The target was a yeast (Saccharomycetales) protein annotated as containing a ribosomal protein/NADH dehydrogenase domain, and the sequence used may be only one domain of it. The site lay where a helix meets a β-sheet and nearby loops. The binder was a 74-residue minibinder.

Target sequence: MSKFVIPTALKELRFHLSQTGEASIPVRNFLTKNYPSLKTQSNYKLPILIRESYGIPPTLTARFERGEEVKTSLEGLDEAGVEKALNELLKR

Starting binder sequence: GELLKEFKILDKIHPLRKDEYFVEFKIEGHFIFIDIEKEKNGAKIFVNSINPISPKTKEKAIEIGEELAKELGL

All structures and effects on binding were a model's predictions, and none was measured. Each design changed the binder and was compared with the baseline, the best design up to that point.

In the starting complex, the binder's sheet faced target Tyr35 and the stretch from Pro47 to Arg51. A loop spanning binder Ser49 to Pro52 reached target Gln19, Arg28, Leu31 and Thr32.

## Design 1

When Glu20→Gln + Pro52→Ser was modeled, the stability of the complex was essentially unaffected. Neutral Gln20 gave up the salt bridge to target Arg51. In the loop, Ser52 replaced proline's packing against target Gln19 with a backbone hydrogen bond, which proline cannot donate, while binder Ser49 lost its side-chain bond to Gln19. The baseline was kept.

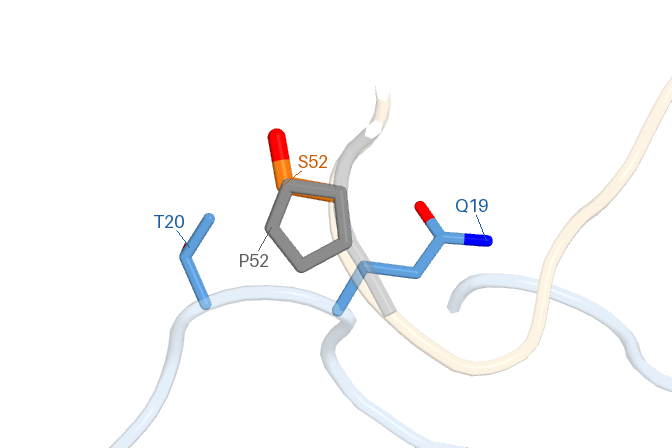
Pro52→Ser near target Gln19 and Thr20, with the old side chain gray, the new one orange and target residues blue. Only one of the repeated predictions is pictured each time, with dashes for its possible hydrogen bonds; the discussion ignores those that don't recur across predictions.

## Design 2

His14→Tyr + Glu20→Arg appeared neutral for predicted binding, and the baseline stood. Tyr14 still lay against target Lys45 and Pro47, and added hydrogen bonds to Lys39 and the Tyr44 backbone. Arg20 put a positive charge beside target Arg51, where there had been a salt bridge. Gain and loss may have canceled, or neither mattered much.

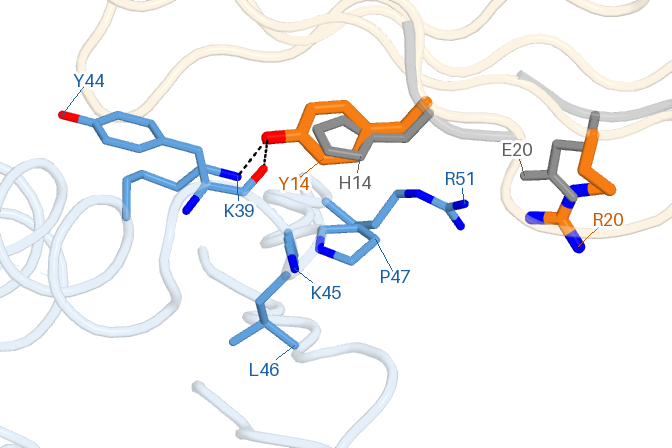
His14→Tyr + Glu20→Arg with target Lys39, Tyr44, Lys45, Pro47 and Arg51.

## Design 3

With Glu20→Gln + Phe31→Ala, the binder was predicted to rank alongside the baseline, which was retained. Alanine removed the ring that had rested on target Tyr35 and Pro36, so that ring seemed dispensable here. Gln20 only grazed target Arg51, but binder Glu37 took over the salt bridge, perhaps compensating.

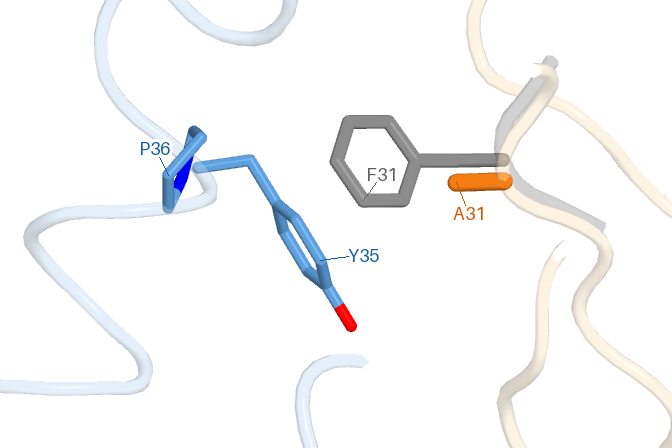
Phe31→Ala beside target Tyr35 and Pro36.

## Design 4

Glu24→Asp + Ile50→Phe: predicted binding held steady, and neither change was kept. The shorter Asp24 retained its hydrogen bond and packing with target Tyr35 but lost the salt bridge to Lys39. Binder Phe50 left target Arg28, stayed on Leu31 and spread onto Thr32, Tyr35 and the target's own Ile50. This largely nonpolar patch evidently had room for a ring.

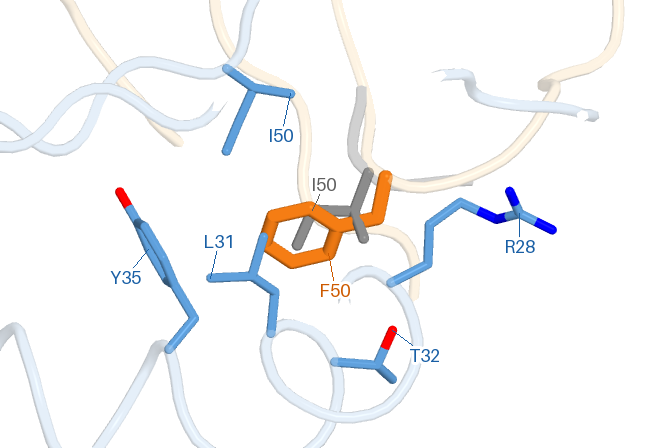
Ile50→Phe among target Arg28, Leu31, Thr32, Tyr35 and Ile50.

## Design 5

Phe33→Leu + Asp35→Glu + Asn48→Ser kept predicted affinity at the baseline level and was not adopted. The binder shifted, and Leu33 met target Pro47 and Leu49 where the ring had met Tyr35 and Ile50. Glu35 preserved the salt bridge to target Arg51, although binder Glu20 lost its own. Ser48 still hydrogen-bonded to the backbone of target Ile50, without asparagine's packing.

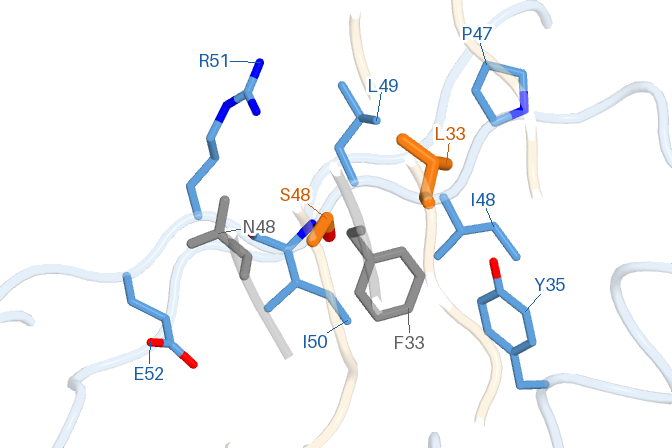
Phe33→Leu + Asn48→Ser with target Tyr35 and Pro47 through Glu52.

## Design 6

Once Glu20→Gly + Glu24→Ile + Phe33→Ser was made, recognition of the target was expected to deteriorate, so the baseline stayed. The model could not place this binder reliably. The changes removed acids that had paired with target Arg51 and Lys39, the hydrogen bond to Tyr35, and a ring against Tyr35 and Ile50. Their combined loss may have been too much, though no single cause was isolated.

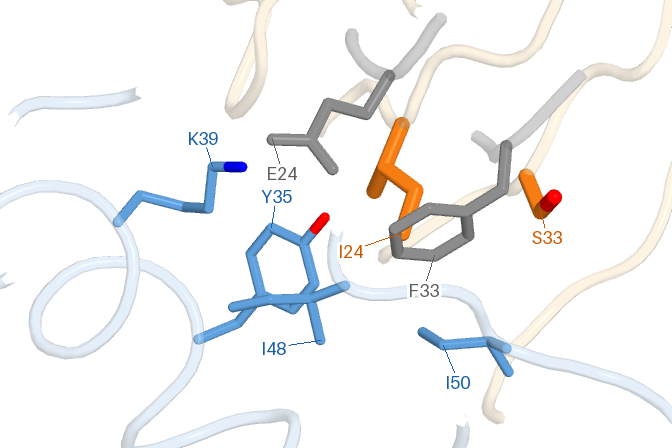
Glu24→Ile + Phe33→Ser near target Tyr35, Lys39, Ile48 and Ile50.

## Design 7

Modeling Phe22→Tyr + Phe33→Ser left the complex about as stable as the baseline, which remained in place. Tyr22 kept its contact with target Ile48 and Leu49, added Pro47, and hydrogen-bonded to Tyr35 and the Ile48 backbone. Ser33 merely brushed the target. Serine alone was therefore unlikely to explain design 6, unless Tyr22 made up for it here.

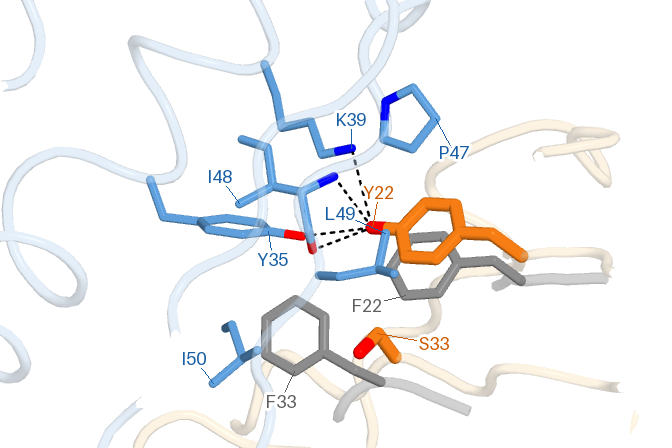
Phe22→Tyr + Phe33→Ser with target Tyr35 and Pro47 through Ile50.

## Design 8

Phe31→Ile + Phe33→Tyr appeared to compromise predicted binding and was dropped. Both original rings had leaned on target Tyr35, and without a reliable placement there were no new contacts to compare. Since smaller residues had been tolerated at both positions, branching at 31 or an added hydroxyl at 33 may have fitted poorly.

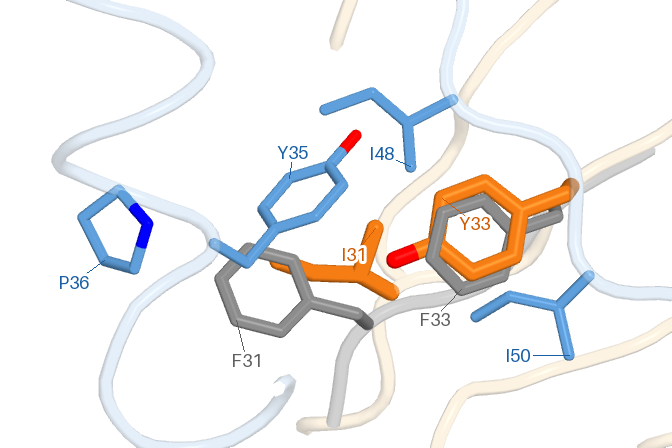
Phe31→Ile + Phe33→Tyr near target Tyr35, Pro36, Ile48 and Ile50.

## Design 9

With Leu16→Ile + Val23→Gln + Phe31→Ala, the binder was predicted to rank far above the baseline, and it became the new one. Ile16 kept target Leu49 but released Pro47, Ala31 touched only Tyr35, and position 23 made no lasting contact before or after.

Elsewhere, binder Ile9 settled against target Tyr35, and binder Leu10 against Lys45 and Pro47. Binder Arg17 lost both its salt bridge to target Glu12 and its proximity to the like-charged Arg63. The new hydrophobic packing by the Ile9–Leu10 loop plausibly explained the gain, but it could not be assigned to any one change.

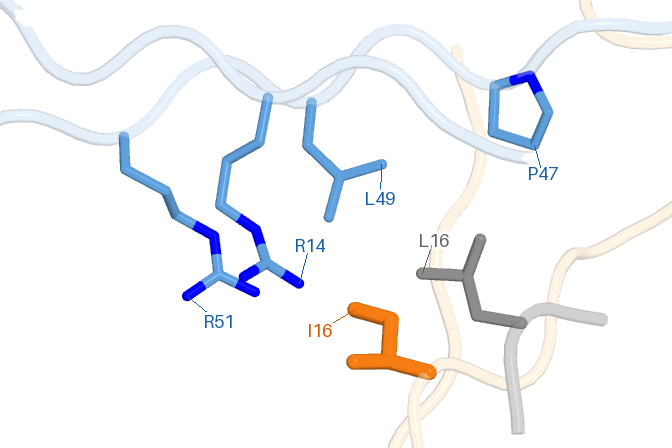
Leu16→Ile with target Arg14, Pro47, Leu49 and Arg51.

## Design 10

Leu10→Tyr + Ala31→Phe: predicted binding deteriorated sharply, and the baseline was kept. Phe31 regained target Pro36, but Tyr10 made no persistent contact where leucine had sat on Lys45 and Pro47. Binder Ile9 also left target Tyr35, and binder Asp11 lost its backbone hydrogen bond to Tyr44 and salt bridge to Lys45. The loop seemed to have been dislodged.

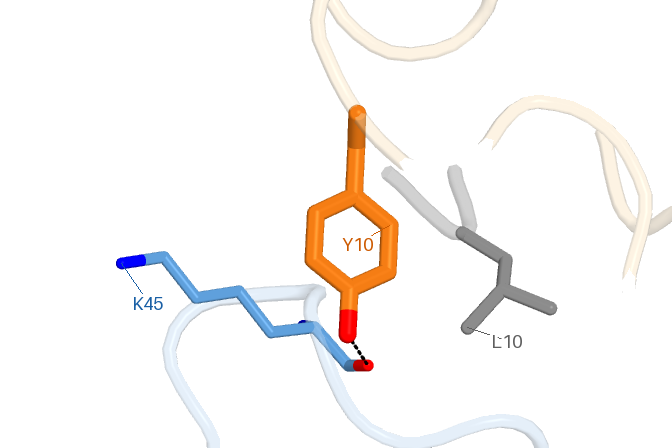
Leu10→Tyr near target Lys45, with the old binder laid onto the new pose.

## Design 11

Asp11→Glu + Pro15→Gln raised predicted affinity, and both changes were carried forward. Glu11 kept the backbone hydrogen bond to target Tyr44 and the packing against Lys45, but lost the salt bridge and the packing against Tyr44. Position 15 stayed clear of the target. The contacts did not explain the gain, though removing a proline may have suited the binder's first strand.

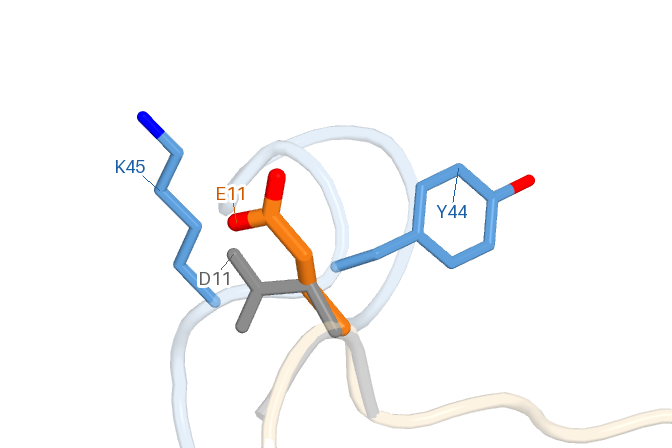
Asp11→Glu beside target Tyr44 and Lys45.

## Design 12

With Ala31→Glu + Phe33→Met, recognition of the target was expected to deteriorate greatly, and the design was set aside. Both positions still touched target Tyr35, and Met33 kept target Ile50, but the binder shifted. Its Ile9 came off target Tyr35 and Lys39, and its Leu10 off Lys45. A charge beside the aromatic ring, or a flexible chain replacing a flat one, may have unsettled the fit.

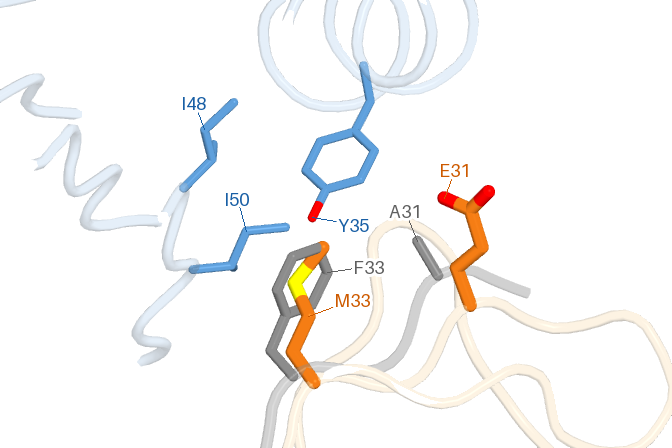
Ala31→Glu + Phe33→Met with target Tyr35, Ile48 and Ile50.

## Design 13

When Ala31→Phe + Val47→Ile was modeled, the complex was stabilized, and this design became the baseline. The restored ring covered target Pro36 as well as Tyr35, while binder Ile50 lost its contact with Tyr35. Position 47 did not engage the target, so any contribution from it was presumably indirect. That Phe31 fitted here suggested Tyr10 had been the problem in design 10.

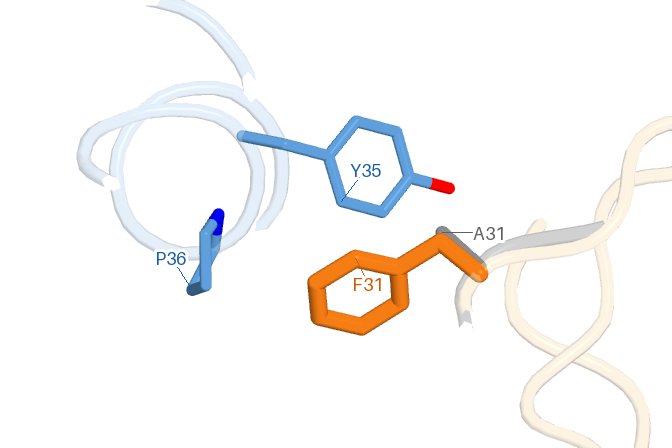
Ala31→Phe against target Tyr35 and Pro36.

## Design 14

Leu10→Tyr + Phe25→Leu appeared to compromise predicted binding severely and was not kept. Tyr10 lay against target Lys39 and Tyr44 instead of Lys45 and Pro47. Binder Glu11 lost its hold on target Tyr44 and Lys45, and binder Ile9 lost Lys39. Position 25 was outside the interface, though it could have affected the fold.

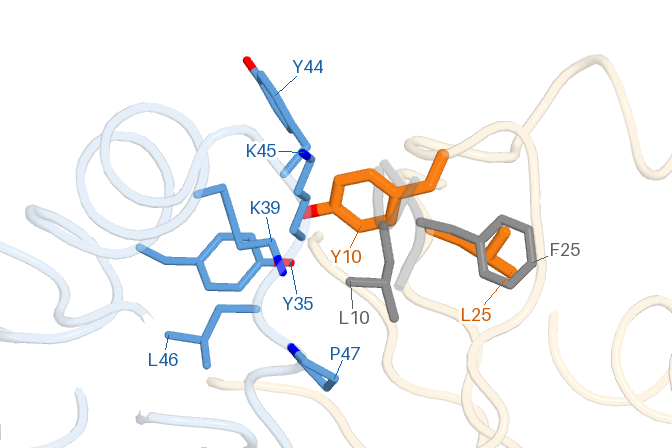
Leu10→Tyr + Phe25→Leu with target Tyr35, Lys39 and Tyr44 through Pro47.

## Design 15

With Leu10→Tyr + Glu11→Gly + Phe22→Leu, the binder was predicted to rank far below the baseline, which stood. Tyr10 moved to target Tyr35, Pro36 and Lys39, while binder Ile9 lost Tyr35 and Lys39. Gly11 no longer made the backbone hydrogen bond to target Tyr44, and Leu22 lost target Ile48. Glycine's flexibility may have loosened the loop further.

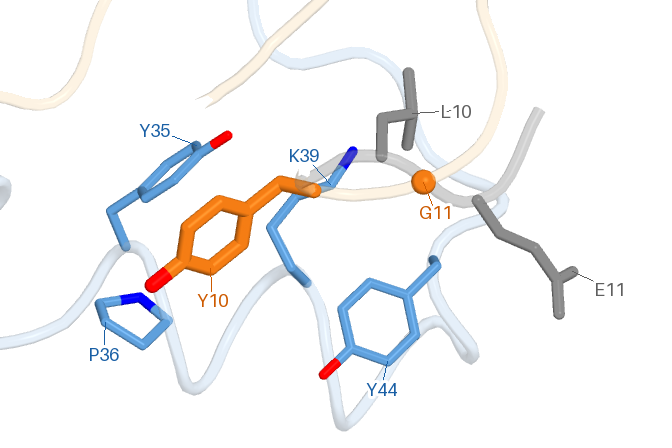
Leu10→Tyr + Glu11→Gly near target Tyr35, Pro36, Lys39 and Tyr44, with the old binder laid onto the new pose.

## Design 16

Glu6→Met + Leu10→Tyr + Phe22→Leu: predicted binding fell steeply, leaving the baseline unchanged. Position 6, in the binder's first helix, stayed off the target, and Leu22 again missed target Ile48. Tyr10 lay on target Tyr35, Lys39 and Tyr44, apparently displacing binder Ile9. The backbone bond from binder position 11 to target Tyr44 was lost even with glutamate present.

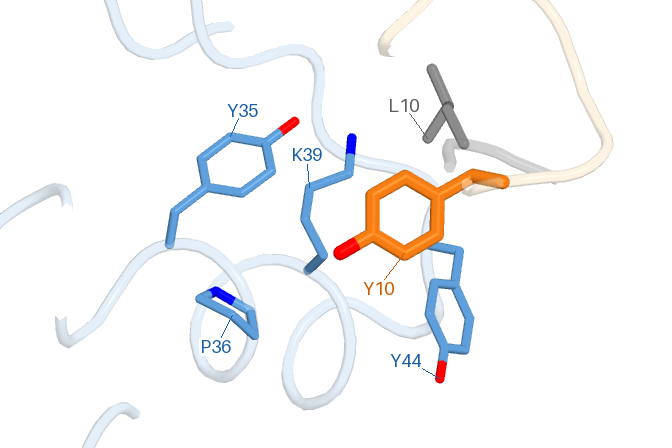
Leu10→Tyr near target Tyr35, Pro36, Lys39 and Tyr44, with the old binder laid onto the new pose.

## Design 17

Phe22→Leu + Asn41→Ser lowered predicted affinity and was discarded. Phenylalanine had spanned target Pro47, Ile48 and Leu49, whereas leucine reached only Leu49, although binder Phe33 picked up Ile48. Loop position 41 had no part in the interface, so reduced coverage of this hydrophobic stretch was the likelier cause.

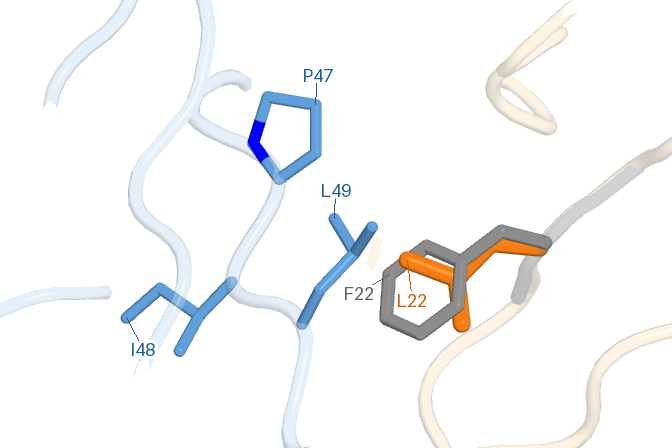
Phe22→Leu beside target Pro47, Ile48 and Leu49.

## Design 18

After Phe31→Ile + Ile50→Tyr, recognition of the target was expected to be far poorer, and the baseline was retained. The binder docked differently. Ile31 lost target Tyr35 and Pro36, while Tyr50 left Arg28 and Leu31 for Pro47, Ile48 and Leu49, with a backbone hydrogen bond to Tyr35. Phenylalanine had been tolerated at 50 in design 4, so tyrosine's hydroxyl or the branched Ile31 seemed likelier causes than ring size.

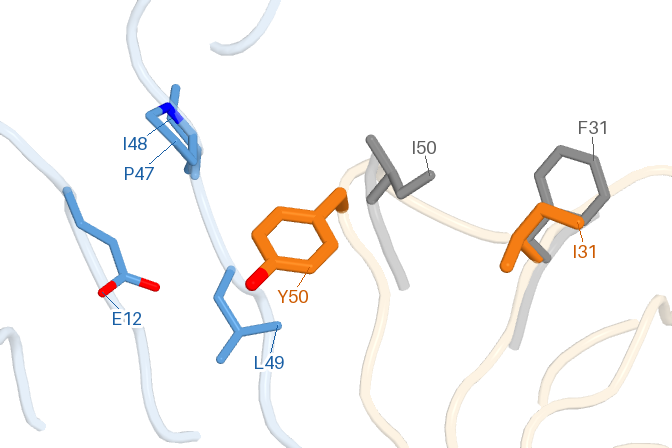
Phe31→Ile + Ile50→Tyr with target Glu12, Pro47, Ile48 and Leu49, the old binder laid onto the new pose.

## Design 19

When Leu10→Tyr + Lys58→Arg + Ala69→Val was modeled, the complex was strongly destabilized, and the changes were dropped. Positions 58 and 69, in the binder's second helix, never engaged the target. The binder shifted, Tyr10 found no stable partner, and binder Ile9 and Glu11 lost their holds on target Tyr35, Lys39 and Tyr44. Tyrosine at 10 was never tested alone, but every design carrying it fared far worse, suggesting that the ring did not fit leucine's place.

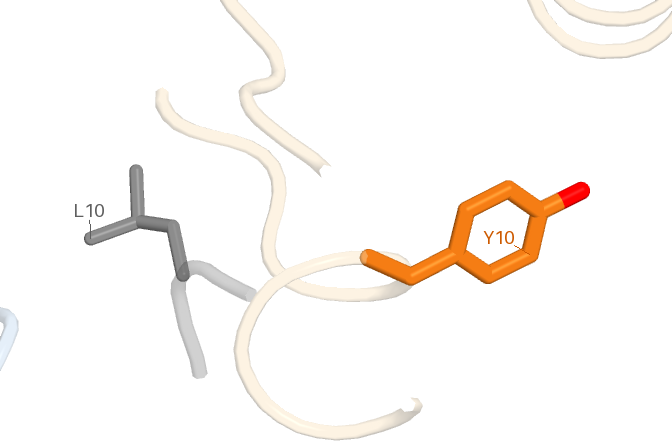
Leu10→Tyr, with the old binder laid onto the new pose and no target residue close enough to draw.

## Overall result

Design 13 was the best, with a confidently modeled interface and predicted binding far better than the start. It carried Asp11→Glu + Pro15→Gln + Leu16→Ile + Val23→Gln + Val47→Ile, with position 31 back at phenylalanine.

Final binder sequence: GELLKEFKILEKIHQIRKDEYFQEFKIEGHFIFIDIEKEKNGAKIFINSINPISPKTKEKAIEIGEELAKELGL

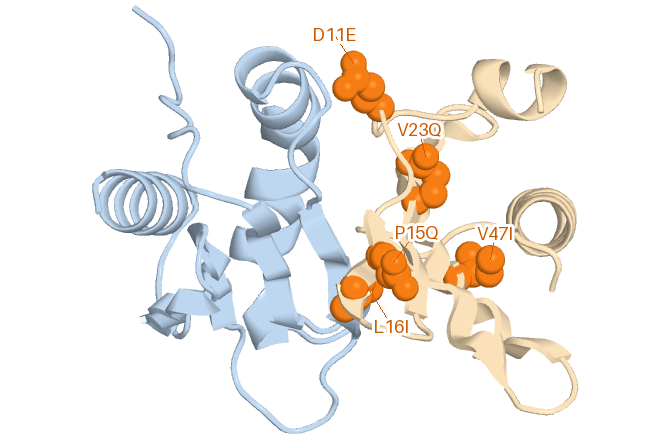
The whole final complex, with the target pale blue, the binder pale orange and side chains that differ from the start as orange spheres.

## What the target wanted

The predictions favored hydrophobic coverage of target Tyr35 and Pro47 to Leu49, with the binder's loop at positions 9 to 11 seated alongside. That meant aliphatic side chains at 9 and 10, on target Tyr35, Lys39, Lys45 and Pro47, and a backbone hydrogen bond from 11 to target Tyr44. On the sheet, they favored an aromatic ring at binder 22, with Ile16 on target Leu49 and phenylalanines at 31 and 33 against Tyr35. Smaller residues at 31 and 33 were tolerated in some combinations.

Around this center, the best model had binder Glu24 bonded to target Tyr35 and Lys39, a nonpolar residue at binder 50 on target Leu31, and hydrogen bonds from binder Ser49 and Asn51 to target Gln19, Arg28 and Thr32. Binder acids at 20 and 35 paired with target Arg51, although the one at 20 appeared expendable.

The predictions most consistently disfavored tyrosine at binder 10, and also weighed against leucine at 22 and isoleucine at 31. Ala31→Glu + Phe33→Met was another combination to avoid, as was stripping the acids at 20 and 24 together with the ring at 33. All of these were tested alongside other changes, so their individual effects remained inferences.